# Antibody variants against a Clostridium IrrE-like protein

Our target is the IrrE N-terminal-like domain-containing protein from Clostridium.

Target sequence: MDNINIIVAKLINKYCTNDPFEIANEFGINTIMCPLGNIKGHYLIIANEKVFFINSDLSQIDKTIVCAAILGHTILYSDLTTFCLNLDFNKQIRQFIIELLDNIIL

Starting antibody Fv, numbered sequentially along each chain: VH: QVQLVQSGAEVKKPGASVKVSCKASGYTSTYGSVHWVRQAPGQGLEWMGRIQLYSGKIKYAPRLQDRVTMTRDTSTSTVYMELSSLRSEDTAVYYCAREYGLEDFYWGQGTTVTVSS VL: DVVMTQSPLSLPVTLGQPASISCKSSQSQLRRDNIVDLNWFQQRPGQSPRRLIYWNSNRASGVPDRFSGSGSGTDFTLKISRVEAEDVGVYYCMQDRRMSWTFGQGTRLEIK

Predicted structure:
Amino acid sequence: MDNINIIVAKLINKYCTNDPFEIANEFGINTIMCPLGNIKGHYLIIANEKVFFINSDLSQIDKTIVCAAILGHTILYSDLTTFCLNLDFNKQIRQFIIELLDNIIL
Amino acid sequence: QVQLVQSGAEVKKPGASVKVSCKASGYTSTYGSVHWVRQAPGQGLEWMGRIQLYSGKIKYAPRLQDRVTMTRDTSTSTVYMELSSLRSEDTAVYYCAREYGLEDFYWGQGTTVTVSS
Amino acid sequence: DVVMTQSPLSLPVTLGQPASISCKSSQSQLRRDNIVDLNWFQQRPGQSPRRLIYWNSNRASGVPDRFSGSGSGTDFTLKISRVEAEDVGVYYCMQDRRMSWTFGQGTRLEIK
């Protein structure tokens, strides 16, 4: 498996975008905004399709960060067979978010 | 599983147009992309273009952009490729290929288009 | 503008022996050695292509583990550790970049 910065560069280069919502569309992943209380987001597999659930009460910036986190989780941990109910912003997911959403080497 | 079923073989005269369909059967989303690839007899694979299913965004191969048109009908899970001003060198098998995510990748069975006078 | 160059174009191999196919890109990536979504396809006689490898080294579902992909930057390799009769066909590399596909010319694998 490639380094996270390499994975993210391949995604941006392939799809000409760093927008995690656009990349999710290319992955055939439906994103749904709904109230989730204290949960920021998660994903499930419903009828053989991955669906991202993102808390509708978040700011637009936080929605984008959560979408990137879920996308990162699905790509980096693709061996998971069913779902991730609780996002954990571990070190790898944070790196994925930073690499994807910071598309400028400053 | 998902299958891509293409329209049947076509015989055309130079100067005509051909429109090939590619329909997904089974459960499919409106996300991901469909590519068109052709293969002339005894030759390699040539990419013709792609259409993103959700947005309708299209990119064509530069050599074909003046003659190729790709469209989609999301209600029937069908995409179309139309090639105009046909020449004898357009004789080929035309494939659709659908991808979404890292793991979902499917080819159609191919459509033979023969351009002869 | 990107050209993907395969070698050899014809590859006769003895059953049970290894085979190796090279693919070179004419264009540097944004991060030179590490920015390639490189795919390998197999086309058996009379069939549609079938994806073997994506993202340089990941085997597609149902692909035997005797197939492996490697390489980075501009130089990529498909290896078959032990060629079987069913491996006869044409092999293509493909760079997926900027929403566009670029195929190599193909390598015809034959049993000698």

Every structure and binding effect here is computed rather than measured.

## Round 1: heavy-chain G32K

We begin with heavy-chain G32K, which comes out far behind the start in the prediction. This CDR-H1 glycine makes a backbone hydrogen bond with target N25; with lysine, the antibody cannot be placed reliably. Perhaps so close an approach leaves little room for a side chain. The start remains the baseline.

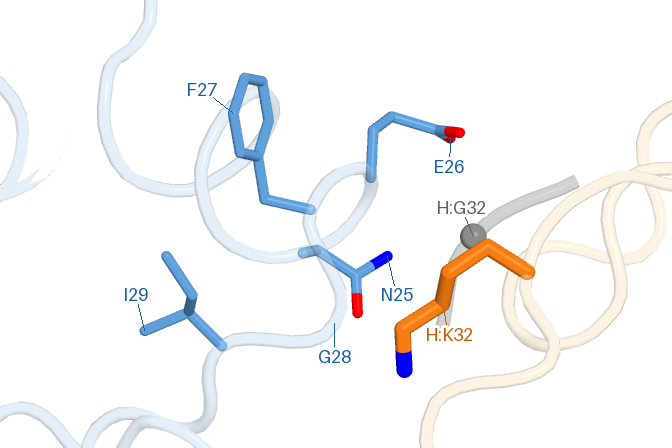
Heavy-chain G32K, with the old residue gray, the new one orange, and target N25 through I29 blue. Dashes in these pictures mark polar contacts in a single prediction; the discussion ignores those that don't recur across predictions.

## Round 2: light-chain W55Q

Light-chain W55Q finishes about level, so the baseline stays. The CDR-L2 tryptophan lies against target I7, K10 and L11, while glutamine only grazes K10. Target K14 loses its salt bridge to light-chain D37 but gains contact with heavy-chain L102, which may partly compensate.

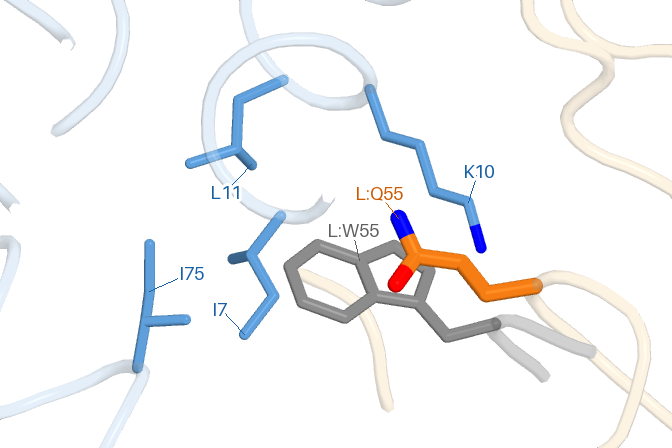
Light-chain W55Q beside target I7, K10, L11 and I75.

## Round 3: light-chain Q29L/M99Y

The prediction puts light-chain Q29L/M99Y far behind. Q29, in CDR-L1, has no lasting target contact, whereas M99, in CDR-L3, bonds backbone to backbone with target K14 and rests on Y15 and C16. The variant yields no trustworthy complex. Tyrosine may crowd that site, but we cannot separate the edits.

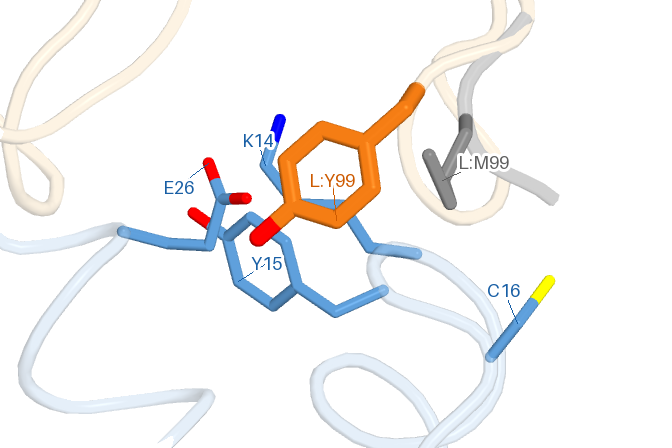
Light-chain M99Y, overlaid on the baseline's pose, near target K14, Y15, C16 and E26.

## Round 4: light-chain N56E

Next is light-chain N56E, which comes out ahead and becomes the baseline. The CDR-L2 asparagine merely brushes target K10; glutamate forms a salt bridge with that helical lysine. The pairing apparently outweighs both the nearby negative charge of target D2 and light-chain W55's lost contact with target L11.

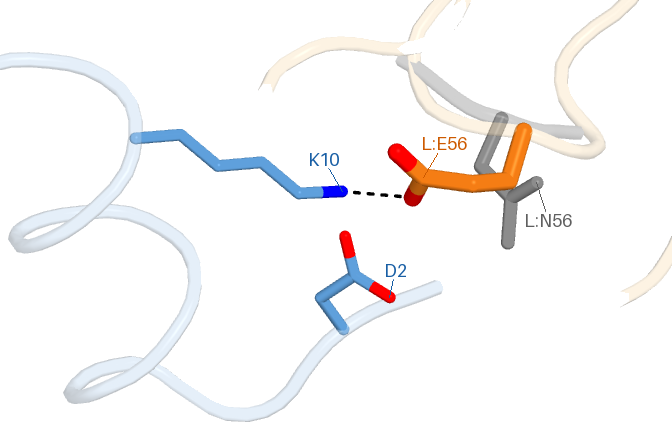
Light-chain N56E with target D2 and K10.

## Round 5: heavy-chain G32H/E99W

Heavy-chain G32H/E99W falls behind the baseline. Histidine gives up glycine's backbone bond to target N25. In CDR-H3, tryptophan leans on target K14 but cannot balance its charge as glutamate does. Either loss could account for the result.

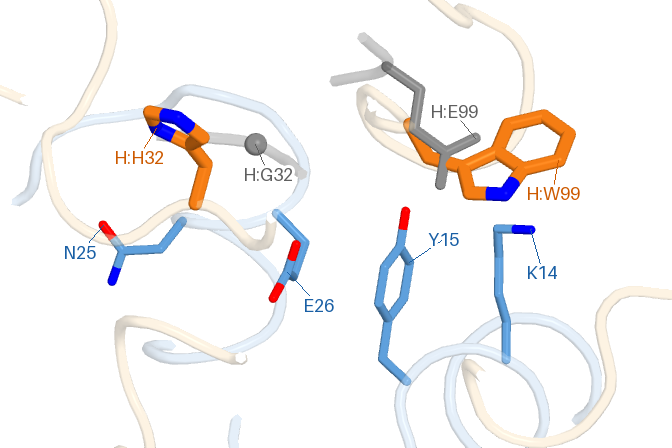
Heavy-chain G32H/E99W facing target K14, Y15, N25 and E26.

## Round 6: light-chain E56D/M99K

With light-chain E56D/M99K, the design comes out behind. Aspartate preserves the bridge to target K10. Lysine leaves target C16 and pairs with E26, while heavy-chain R50 and K57 lose their bridges to target E26 and E22. The new pairing may come at the expense of existing ones.

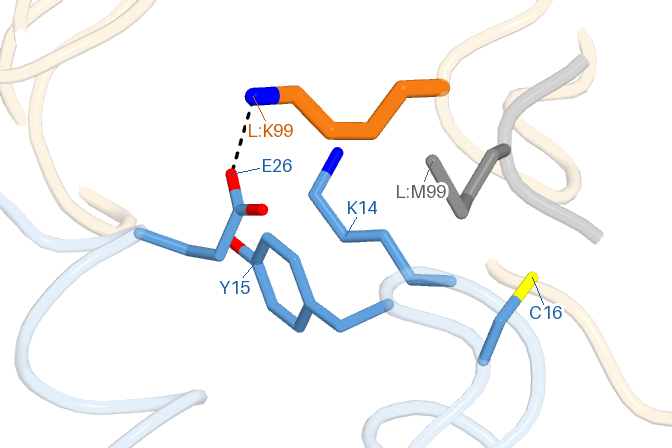
Light-chain M99K among target K14, Y15, C16 and E26.

## Round 7: heavy-chain Y54F/light-chain M99R

Heavy-chain Y54F/light-chain M99R lands behind in the prediction. In CDR-H2, phenylalanine sits against target N25 just as tyrosine does. Arginine reaches target E26 but loses methionine's backbone bond to K14 and contact with C16, making it the likelier cause.

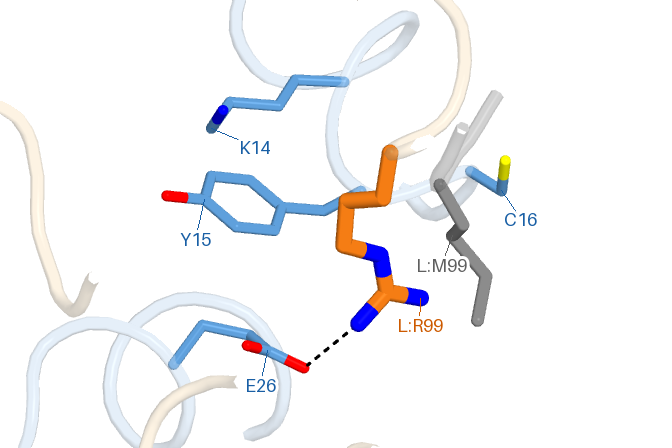
Light-chain M99R near target K14, Y15, C16 and E26.

## Round 8: light-chain R32L

Now take light-chain R32L, which ends up behind. This CDR-L1 arginine touches target A9 and forms a salt bridge with the target's E99. Leucine retains only the backbone hydrogen bond to target N13, suggesting that reach and positive charge help in this baseline.

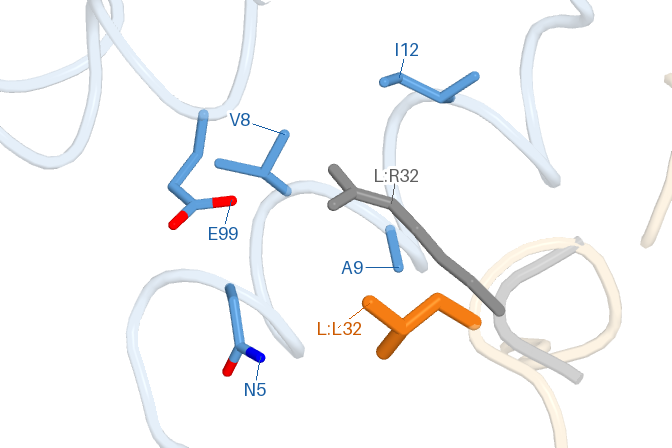
Light-chain R32L with target N5, V8, A9, I12 and E99.

## Round 9: light-chain N34G/M99K

The baseline stays ahead of light-chain N34G/M99K. Glycine removes a faint CDR-L1 contact with target N13. Lysine keeps target Y15 but loses C16 and the backbone bond to K14, this time without gaining a salt bridge. Both edits thin the interface, so both may contribute.

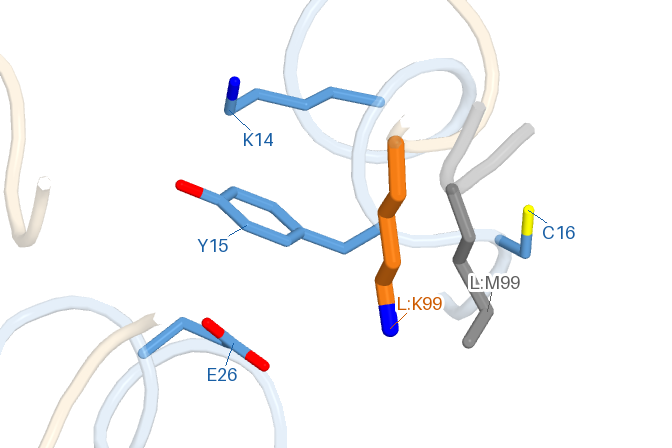
Light-chain M99K beside target K14, Y15, C16 and E26.

## Round 10: light-chain V36I/M99K

Light-chain V36I/M99K comes out behind. Isoleucine loses valine's glancing CDR-L1 contact with target K10. Lysine pairs with target E26 and leaves Y15 and C16, while heavy-chain R50 and Q52 lose contacts with that same glutamate. Again, the exchange looks unfavorable.

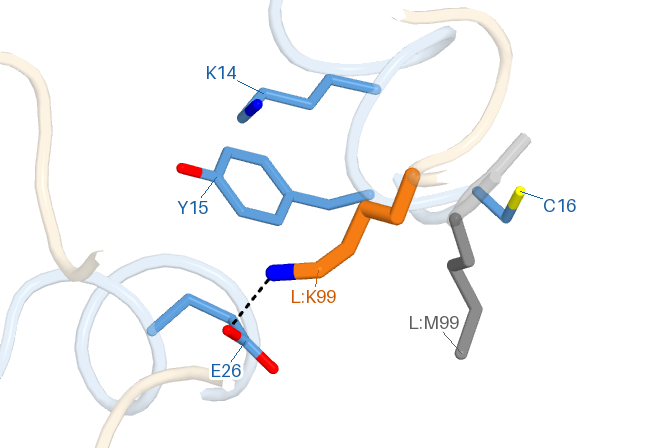
Light-chain M99K facing target K14, Y15, C16 and E26.

## Round 11: heavy-chain Y100R/light-chain R97F

Heavy-chain Y100R/light-chain R97F moves ahead in the prediction, and we carry both edits forward. In CDR-H3, arginine keeps tyrosine's contact with target G28, adds F27 and forms a salt bridge with E49 on a target strand. In CDR-L3, phenylalanine gives up marginal contacts with target N13 and K14.

The new bridge is a plausible explanation, though neither edit is tested alone. Notice that the gain comes despite lost salt bridges from heavy-chain R50 and K57 and light-chain R32.

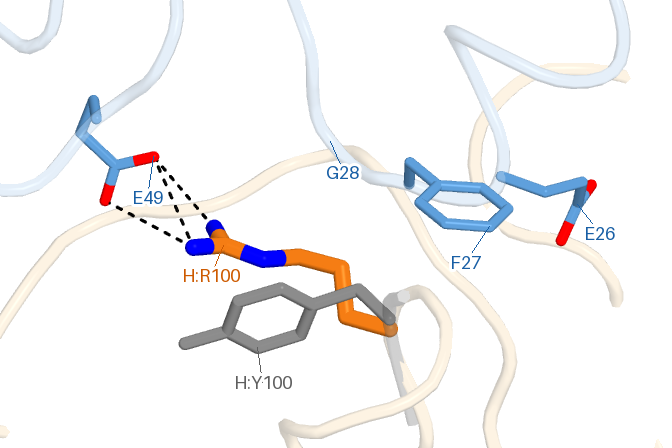
Heavy-chain Y100R with target E26, F27, G28 and E49.

## Round 12: light-chain M99K

On its own, light-chain M99K finishes behind. Lysine touches target K14 and Y15, as methionine does, and even adds a bridge to E26, so the contacts do not explain the result. One possibility is that partly burying a positive charge beside target K14 costs more than the bridge returns.

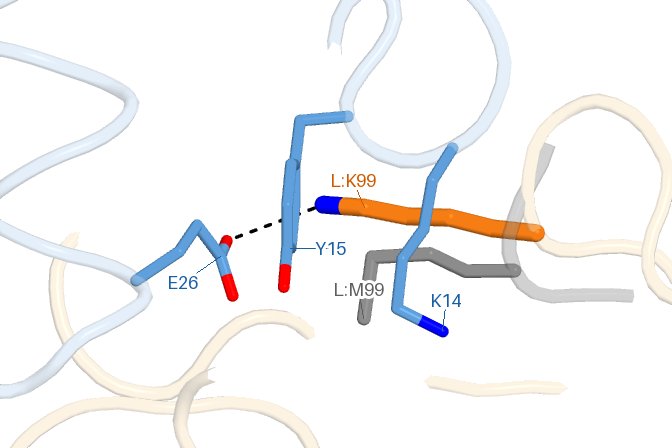
Light-chain M99K near target K14, Y15 and E26.

## Round 13: heavy-chain Q52H/light-chain I35L

The prediction places heavy-chain Q52H/light-chain I35L behind. In CDR-H2, histidine preserves glutamine's hydrogen bond and packing with target E26. In CDR-L1, leucine keeps target K10 and adds A9. Nothing in these contacts accounts for the decline.

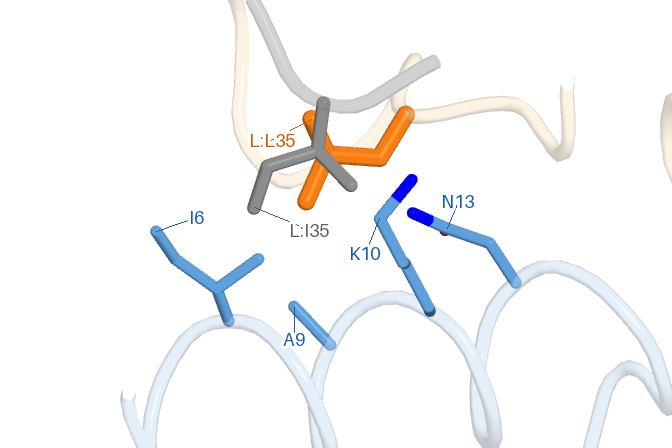
Light-chain I35L alongside target I6, A9, K10 and N13.

## Round 14: heavy-chain Y31F/light-chain R98G

Heavy-chain Y31F/light-chain R98G comes out ahead and gives us a new baseline. The CDR-H1 ring stays on target G28, leaves N25 and trades its hydrogen bond with N30 for packing. In CDR-L3, glycine gives up target C16 for a backbone bond with N13, which light-chain F97 now touches too. Glycine's flexibility may help the loop settle, but either edit could drive the gain.

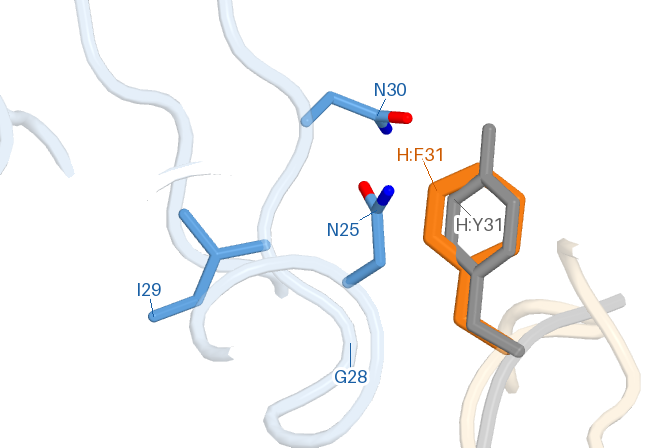
Heavy-chain Y31F beside target N25, G28, I29 and N30.

## Round 15: light-chain G98R/M99K

Light-chain G98R/M99K drops far behind. Arginine regains target C16 and lysine pairs with E26, but the loop's backbone bonds to target N13 and K14 disappear. The drop exceeds that for M99K alone, hinting that the glycine matters, although the baselines differ.

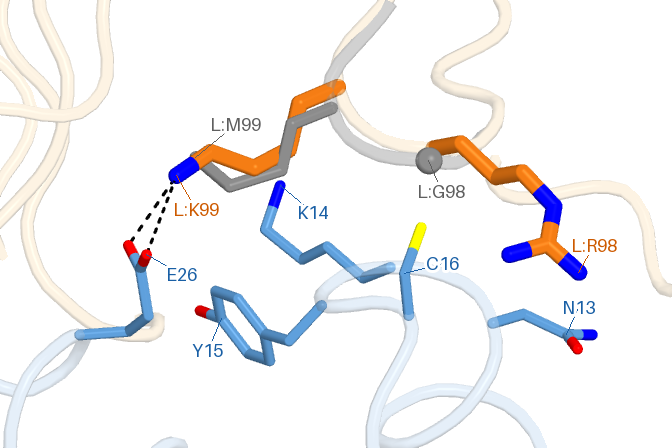
Light-chain G98R/M99K with target N13, K14, Y15, C16 and E26.

## Round 16: light-chain W55D

Light-chain W55D comes out behind in the prediction. Aspartate replaces tryptophan's packing across target I7, K10 and L11 with a salt bridge to K10. Recall that glutamine sheds that packing at no clear cost. The trouble may therefore be the extra negative charge, next to light-chain E56 and near target D2.

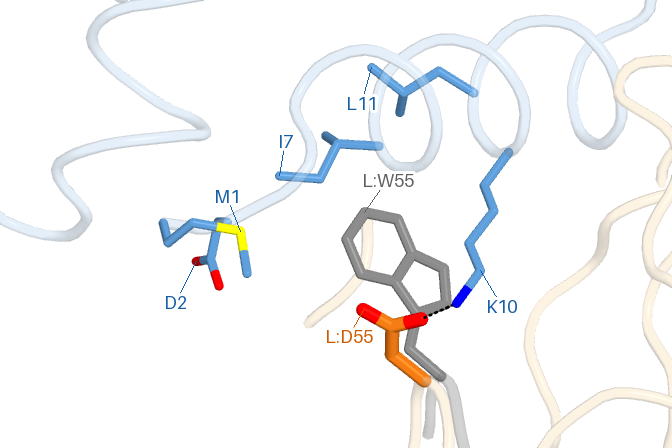
Light-chain W55D near target D2, I7, K10 and L11.

## What this target wants

The best design is the one from round 14, far ahead of the start in the prediction. It carries heavy-chain Y31F/Y100R and light-chain N56E/R97F/R98G.

Final sequence: VH: QVQLVQSGAEVKKPGASVKVSCKASGYTSTFGSVHWVRQAPGQGLEWMGRIQLYSGKIKYAPRLQDRVTMTRDTSTSTVYMELSSLRSEDTAVYYCARERGLEDFYWGQGTTVTVSS VL: DVVMTQSPLSLPVTLGQPASISCKSSQSQLRRDNIVDLNWFQQRPGQSPRRLIYWESNRASGVPDRFSGSGSGTDFTLKISRVEAEDVGVYYCMQDFGMSWTFGQGTRLEIK

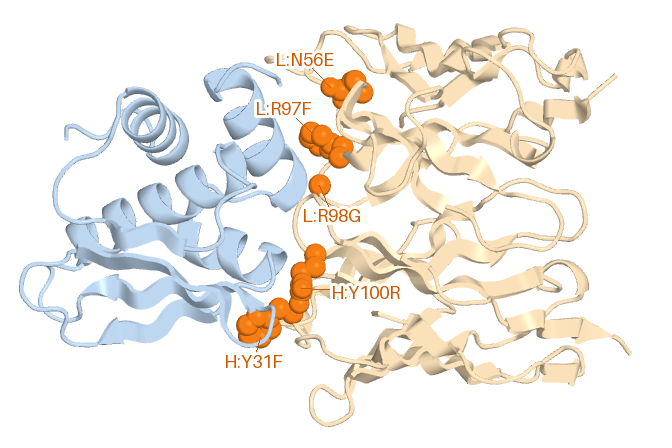
The final complex, with the target pale blue, the binder pale orange and side chains that differ from the start as orange spheres.

So what should we take away? The predictions favor acidic partners for the target's helical lysines: light-chain E56 for target K10, and light-chain D96 and heavy-chain E99 for target K14. They also favor a light-chain CDR-L3 that bonds to the target's backbone, with flexible G98 and uncharged M99.

Around target N25 through N30, the preferred heavy chain offers aromatic F31 and Y54, hydrophobic L102, and hydrogen bonds from S33, Q52 and G101 to target E26. Heavy-chain R100 supplies a long, positive side chain for target E49. Remember that the retained edits, apart from light-chain N56E, are supported only as pairs.

The predictions argue against bulk at heavy-chain 32, positive charge at light-chain 99 and aspartate at light-chain 55. Those light-chain positions show why an added salt bridge has to be judged together with its surroundings.